Substitutions in a minibinder against a Flavobacteriaceae T9SS domain protein

The target is a Flavobacteriaceae protein containing a C-terminal targeting domain of the type IX secretion system (T9SS).

Its sequence is: MKNYYLALLVFAFLGINQIQAQFCPPNAFATETKLIVVYDPGTLPCSQRPPTVTVESIVFTLISCSDEITVYNITPGSTLADPNNITVDFGDIICDYTGGSLSAAEFEKMFRSMLKVYPNPVSKGNSLNVELGINTNVKVKIYSVTGKEMLSTKAADLSKVSVDVSNLANGIYIAQIITDFGTINRKVIISN

The binder is a 63-residue miniprotein with an N-terminal loop and two helices, and it starts as: NPKYVPPSILVNMYMEFIEEEMEELKEAIKKGDDEEIEEHIITIIELIIALIQAIIFMIEQQQ

Modelled complex:
Amino acid sequence: MKNYYLALLVFAFLGINQIQAQFCPPNAFATETKLIVVYDPGTLPCSQRPPTVTVESIVFTLISCSDEITVYNITPGSTLADPNNITVDFGDIICDYTGGSLSAAEFEKMFRSMLKVYPNPVSKGNSLNVELGINTNVKVKIYSVTGKEMLSTKAADLSKVSVDVSNLANGIYIAQIITDFGTINRKVIISN
Amino acid sequence: NPKYVPPSILVNMYMEFIEEEMEELKEAIKKGDDEEIEEHIITIIELIIALIQAIIFMIEQQQ
């Protein structure tokens, strides 16, 4: 009988340490086609995040993940009735995200803040790096100042893309970064 | 399958780029970094020229 109490305490302790704490992620936002879930850094690794979640009985499937952000794609042909007031079923917990929904403009601002394009200026001997913060399908188009397309590079499911600008003359260019989360334009200077 | 950015979209892009460069210029002035100040001024002038060209092209297409 005495050893049962110790064994029960050890089993309970081991069980508690093996179960990840299940808290609602601090933020989640819907667009027409995506659900973005925001986590505090280091709180839940991507390998332990659900591969699918449900909003309004619609399945959303994980398409990318980083330490702070998980993106889910809506089941094709489905539409949320109330994308500004969502309740997300993560499987083991149901979380309510009403009254603080991210607008389309606020989503674009968040995505823009994650995007890094460097070096800028870039010399012809170097590549232009486009760092996205999370894995996505990406197309980078480089346009001249008159809007003529000079280069196009594609990558699938990558968080960083390098663009070879060695054949471009010195000057100002427009980098159009087209991703699963939206399109962002950046000024790029090629300087030797 | 357009190989060119429409002039109306270019105008919006250049306006945004000028705003961003103006903020960088303000920061360079606060630091007193004369080289950085000159670089930002040159870039703003080039962006304004590009903006003017895009506006002219946009107006010509509407006629």

The site on the target comprises the strand residues Lys141, Tyr143, Ile172, Ile174, Asn185, Arg186, Lys187 and Ile189, and a loop running from Val145 to Glu149. The binder's loop lies along that target loop, while its helices cover Val145 and the neighbouring strands. All structures and binding effects here are computed, and none has been measured. Each candidate is made from, and compared with, the reference, meaning the best design so far.

What does M13I do to the binder's recognition of the target? Predicted recognition improves, and this candidate becomes the reference. In the binder's first helix, Met13 rests against the target's Ile174 and Asn185, and isoleucine keeps the same partners. The contacts alone do not explain the gain, though a stiffer, branched side chain may fit this spot with less loss of freedom.

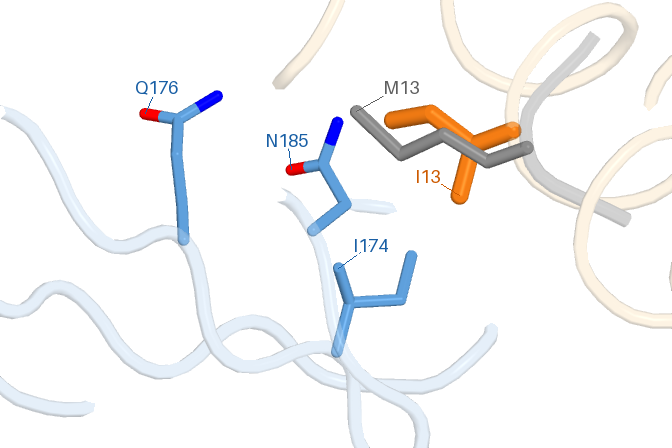
M13I beside the target's Ile174, Gln176 and Asn185, with the old side chain in gray, the new one in orange and target residues in blue. Each close-up shows one of several predicted models, with close polar atoms joined by dashes; only those that persist from model to model count as bonds in the text.

How should Y14A be ranked against the reference? Below it in predicted binding, so Tyr14 stays. This first-helix tyrosine covers the target's Val145 and Ile174 and hydrogen bonds to the Val145 backbone, whereas alanine makes no lasting contact. The binder's Glu21 and Ala50 gain contacts with the target's Lys187 and Val145 respectively, but these apparently cannot make up for the missing ring.

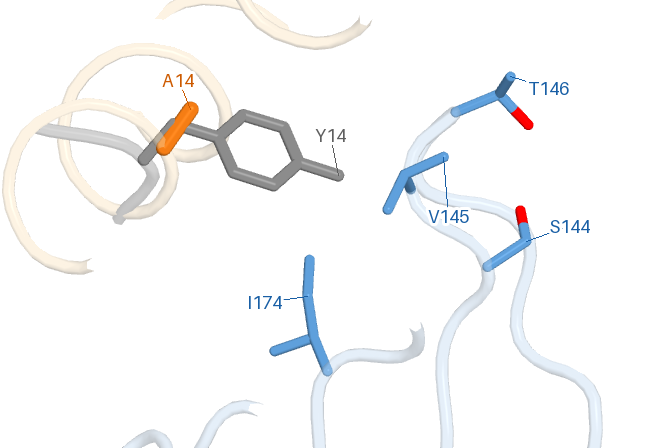
Y14A with the target's Ser144, Val145, Thr146 and Ile174.

Is the A50D candidate better, worse or the same at binding the target? Worse, by prediction, and it is dropped. Position 50, in the second helix, only grazes the target's Val145 with either side chain. Elsewhere, the binder's Thr43 loses contact with the target's Lys187, and its Glu46 with Ile172. A charge beside a nonpolar surface may unsettle the way this helix sits.

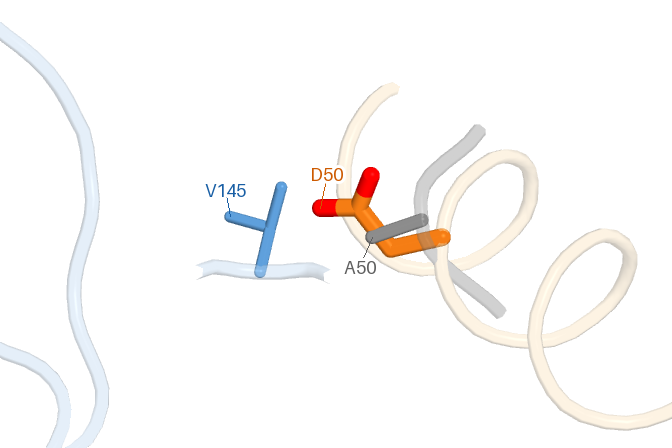
A50D with the target's Val145.

Would the binder bind better or worse after M58Y? Neither: it is expected to be similar, and the reference stands. Position 58 lies near the end of the second helix, where neither methionine nor tyrosine stays in touch with the target.

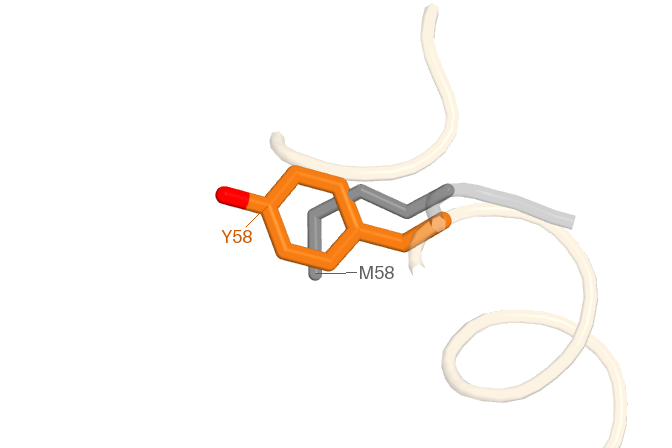
M58Y, with no target residue close enough to be drawn.

Do E21K and E46Y together reduce the binder's hold on the target? Yes, the predicted hold is reduced, and neither is kept. The binder's Glu21, in the first helix, forms a salt bridge with the target's Lys187, and lysine replaces that attraction with two nearby positive charges. Tyr46 touches the target's Ile172 as Glu46 does, while the binder's Leu47 loses contact with Lys187. The charge reversal is the likelier cause, but the pair cannot be separated.

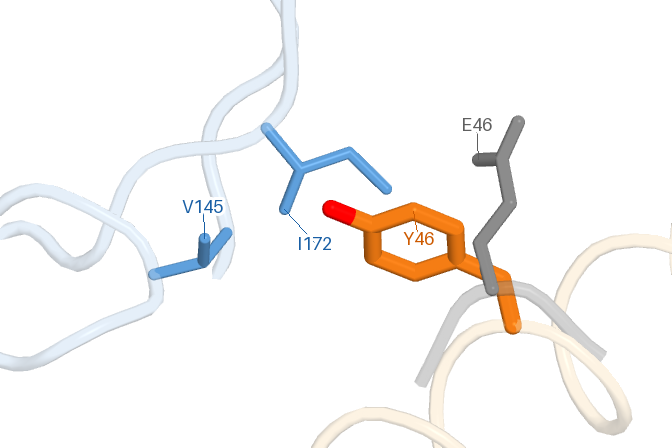
E46Y with the target's Val145 and Ile172.

How do K3E and F17Y together affect recognition? It suffers in the prediction, so the reference is unchanged. In the binder's loop, residue 3 keeps its backbone hydrogen bond to the target's Glu149. In the first helix, Phe17 lies across the target's Ile174, Asn185, Arg186 and Lys187. Tyrosine hydrogen bonds to the backbone of the last two but leaves the first two, and the binder's Thr43 loses Lys187. The new bonds may be a poor trade for the lost packing, although K3E could also contribute.

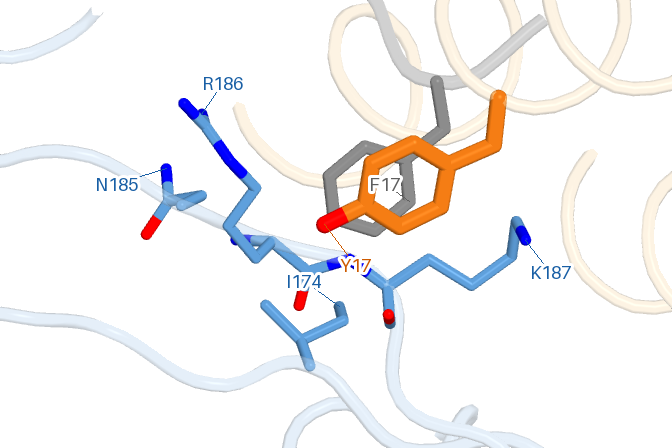
F17Y with the target's Ile174, Asn185, Arg186 and Lys187.

Where does F17Y alone rank against the reference? Far below it in predicted binding, and it is set aside. The binder's Tyr17 again touches the target's Arg186 and Lys187 without Ile174 or Asn185, this time with no hydrogen bond. The added hydroxyl seems to keep the ring from settling where phenylalanine sits. The contacts do not establish why the loss is milder alongside K3E.

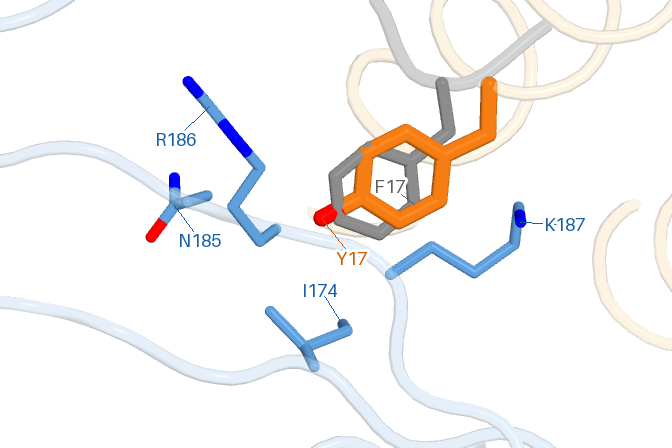
F17Y and the target's Ile174, Asn185, Arg186 and Lys187.

Is the candidate with I13N and F17Y better, worse or the same? Far worse in the prediction, and it is discarded. Its position on the target is too uncertain for contacts to be read. In the reference, the binder's Ile13 and Phe17 both cover the target's Ile174 and Asn185, so making both more polar plausibly weakens one shared patch. F17Y is already very costly alone, leaving the share of I13N unknown.

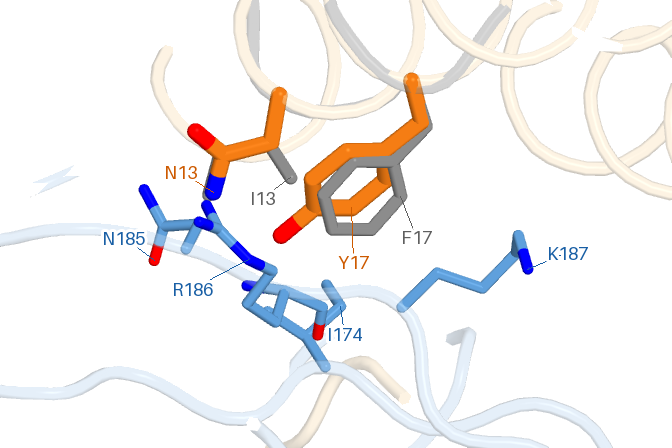
I13N and F17Y laid onto the earlier design's pose, with the target's Ile174, Asn185, Arg186 and Lys187.

Would binding be better or worse after V5T, F17L and E46Q? Much worse, the computation suggests, and none is carried forward. Again no reliable bound arrangement emerges. In the reference, the binder's Val5 lies against the target's Tyr143 and Gly147, Phe17 spans the strands, and Glu46 meets Ile172. A more polar loop residue or the loss of the flat ring could be responsible, but no single substitution can be blamed.

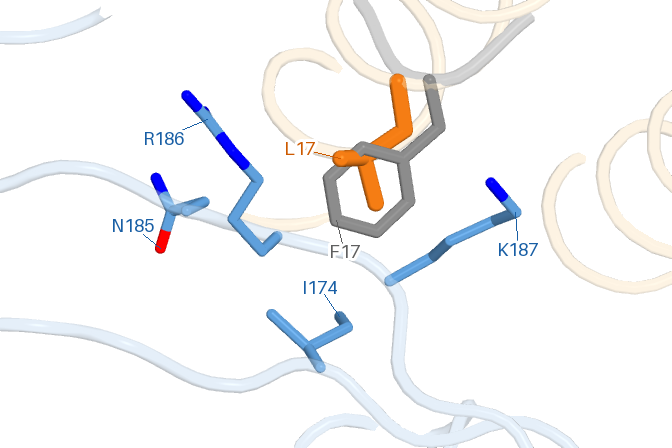
F17L with the target's Ile174, Asn185, Arg186 and Lys187.

Do K3D and V5I loosen the hold on the target? No, the modelled hold becomes firmer, and this candidate is the new reference. Both loop positions keep their backbone hydrogen bonds, residue 3 to the target's Glu149 and residue 5 to Gly147. Ile5 still rests on the target's Tyr143, though it no longer packs against Gly147, and Asp3 brings a like charge near Glu149. A larger nonpolar side chain against Tyr143 may outweigh that repulsion, but neither substitution is tested alone.

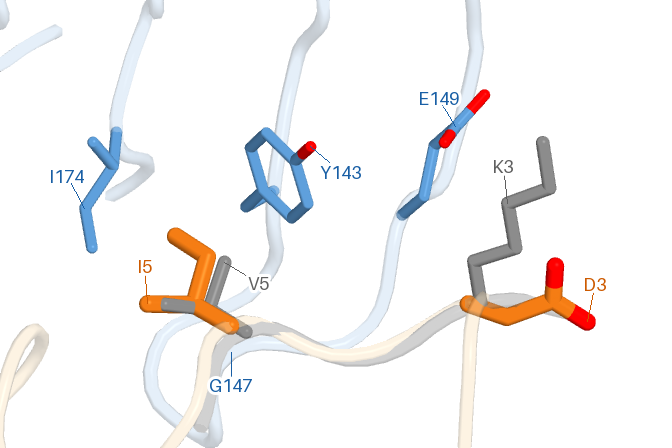
K3D and V5I with the target's Tyr143, Gly147, Glu149 and Ile174.

What is the effect of E21D on recognition? Predicted recognition looks essentially the same, and the binder keeps Glu21. Aspartate is shorter but still forms the salt bridge with the target's Lys187, suggesting that charge matters more than reach here.

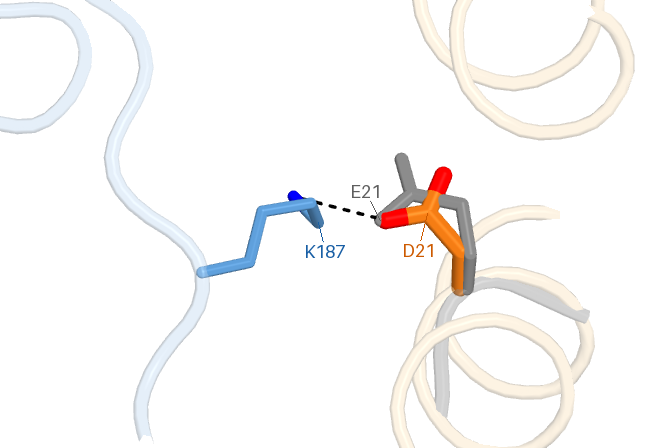
E21D with the target's Lys187.

How should the candidate with Y14F and T43L be ranked? Level with the reference in predicted binding, so it is not adopted. Phe14 gives up the hydrogen bond to the target's Val145 but still covers Val145 and Ile174. In the second helix, Leu43 meets the target's Ile172 and Ile189 where threonine meets Lys187, and the binder's Leu10 gains contact with Thr146. Set beside Y14A, this suggests that the ring matters more than its hydroxyl, though the two substitutions could offset each other.

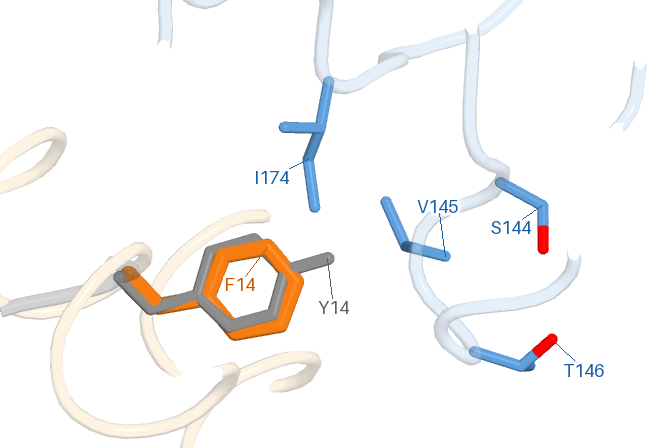
Y14F with the target's Ser144, Val145, Thr146 and Ile174.

Is F17Y better, worse or the same when made in the reference that carries Asp3 and Ile5? It is predicted to be far worse, and Phe17 stays. The tyrosine hydrogen bonds to the target's Arg186 backbone and touches Arg186 and Lys187, but again leaves Ile174 and Asn185. The binder's Ile13 also loses Asn185, while its Leu10 gains Thr146. With or without hydrogen bonds, tyrosine appears to sit poorly here.

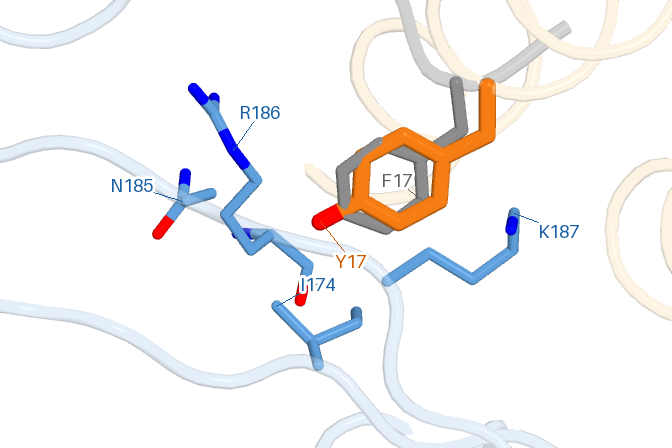
F17Y beside the target's Ile174, Asn185, Arg186 and Lys187.

Would the binder bind better or worse after D3K, Y14F and F57A? Better, by prediction, and all three enter the reference. Lys3 keeps the backbone bond to the target's Glu149 and removes the like-charge pairing there, but comes near the positive Lys141. Phe14 covers the target's Val145 and Ile174 without a hydrogen bond, and the binder's Ala50 now rests against Val145. Position 57, in the second helix, has no persistent target contact before or after. Relief of repulsion or closer packing around Val145 could help, but the gain belongs to the set.

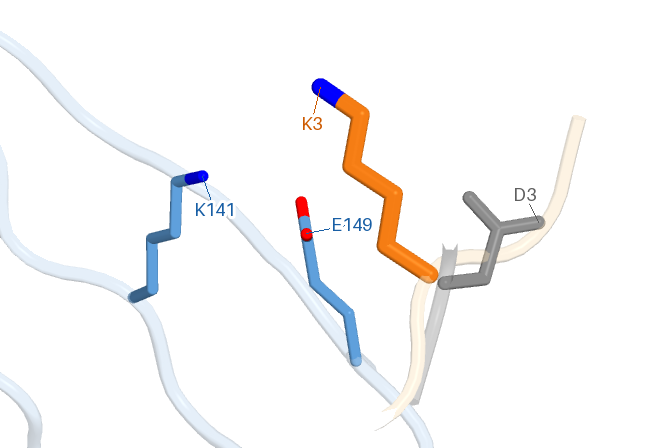
D3K with the target's Lys141 and Glu149.

Do I5T and E46M reduce the hold on the target? Yes, the computed hold weakens, and both are dropped. Thr5 keeps the backbone bond to the target's Gly147 and nestles against it, but loses Tyr143. Met46 touches the target's Ile172 as glutamate does, and the binder's Lys3 is no longer close to Lys141. Losing the Tyr143 contact is a plausible cause, although E46M may share responsibility.

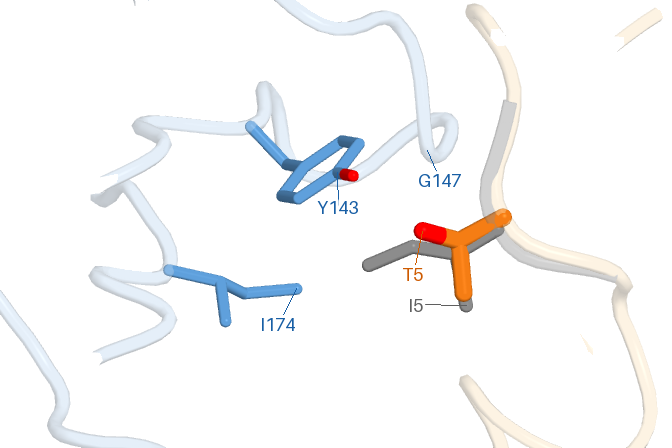
I5T with the target's Tyr143, Gly147 and Ile174.

How do M15I and E21D together change recognition? Hardly at all in the prediction, so the reference stands. Position 15, in the first helix, does not engage the target with either side chain, and Asp21 again preserves the salt bridge to the target's Lys187.

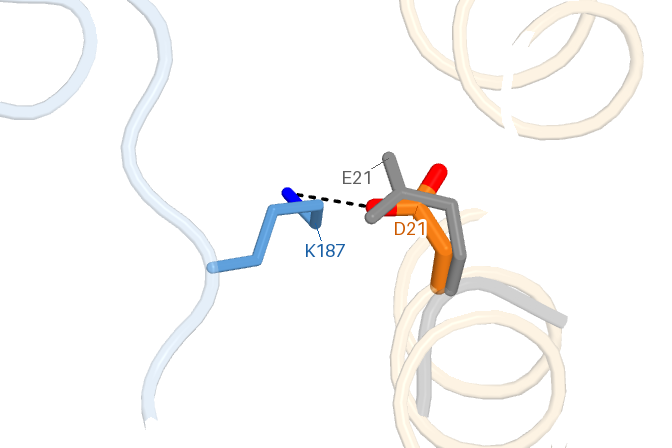
E21D beside the target's Lys187.

The best design overall is the reference formed by D3K, Y14F and F57A. It differs from the start by V5I, M13I, Y14F and F57A, with Lys3 restored. Its predicted binding is far better than that of the start, and its interface is modelled with confidence.

Its sequence is: NPKYIPPSILVNIFMEFIEEEMEELKEAIKKGDDEEIEEHIITIIELIIALIQAIIAMIEQQQ

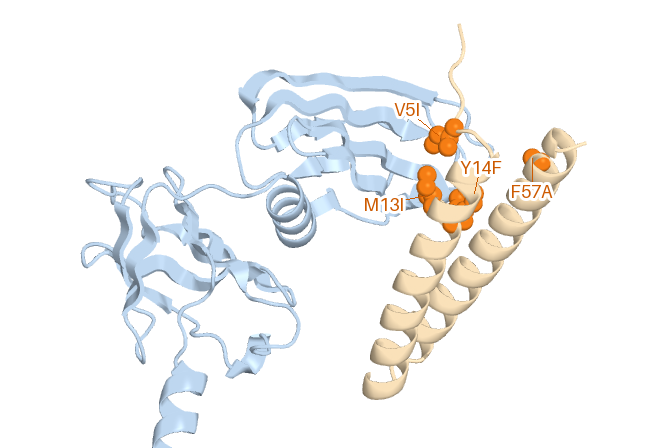
The whole final complex, with the target in pale blue, the binder in pale orange and the side chains that differ from the start as orange spheres.

The predictions favor a nonpolar face on the binder's first helix: isoleucine at 13 against the target's Ile174 and Asn185, an aromatic ring at 14 over Val145 and Ile174, and above all phenylalanine at 17, spanning Ile174 and Asn185 through Lys187. An acidic residue of either length at 21 pairs with the target's Lys187. The binder's loop bonds through its backbone to Gly147 and Glu149, and a nonpolar residue at 5 appears to suit Tyr143, while the best charge at 3 remains unsettled. In the second helix, Thr43, Glu46 and Leu47 cover the target's Ile172 and Lys187, and a small, uncharged Ala50 meets Val145.

The predictions argue against tyrosine at binder position 17, alanine at 14 and aspartate at 50. Lysine at 21 and threonine at 5 are also suspect, though each appears only with other substitutions. Changes at 15 and 58, off the interface, bring no predicted benefit.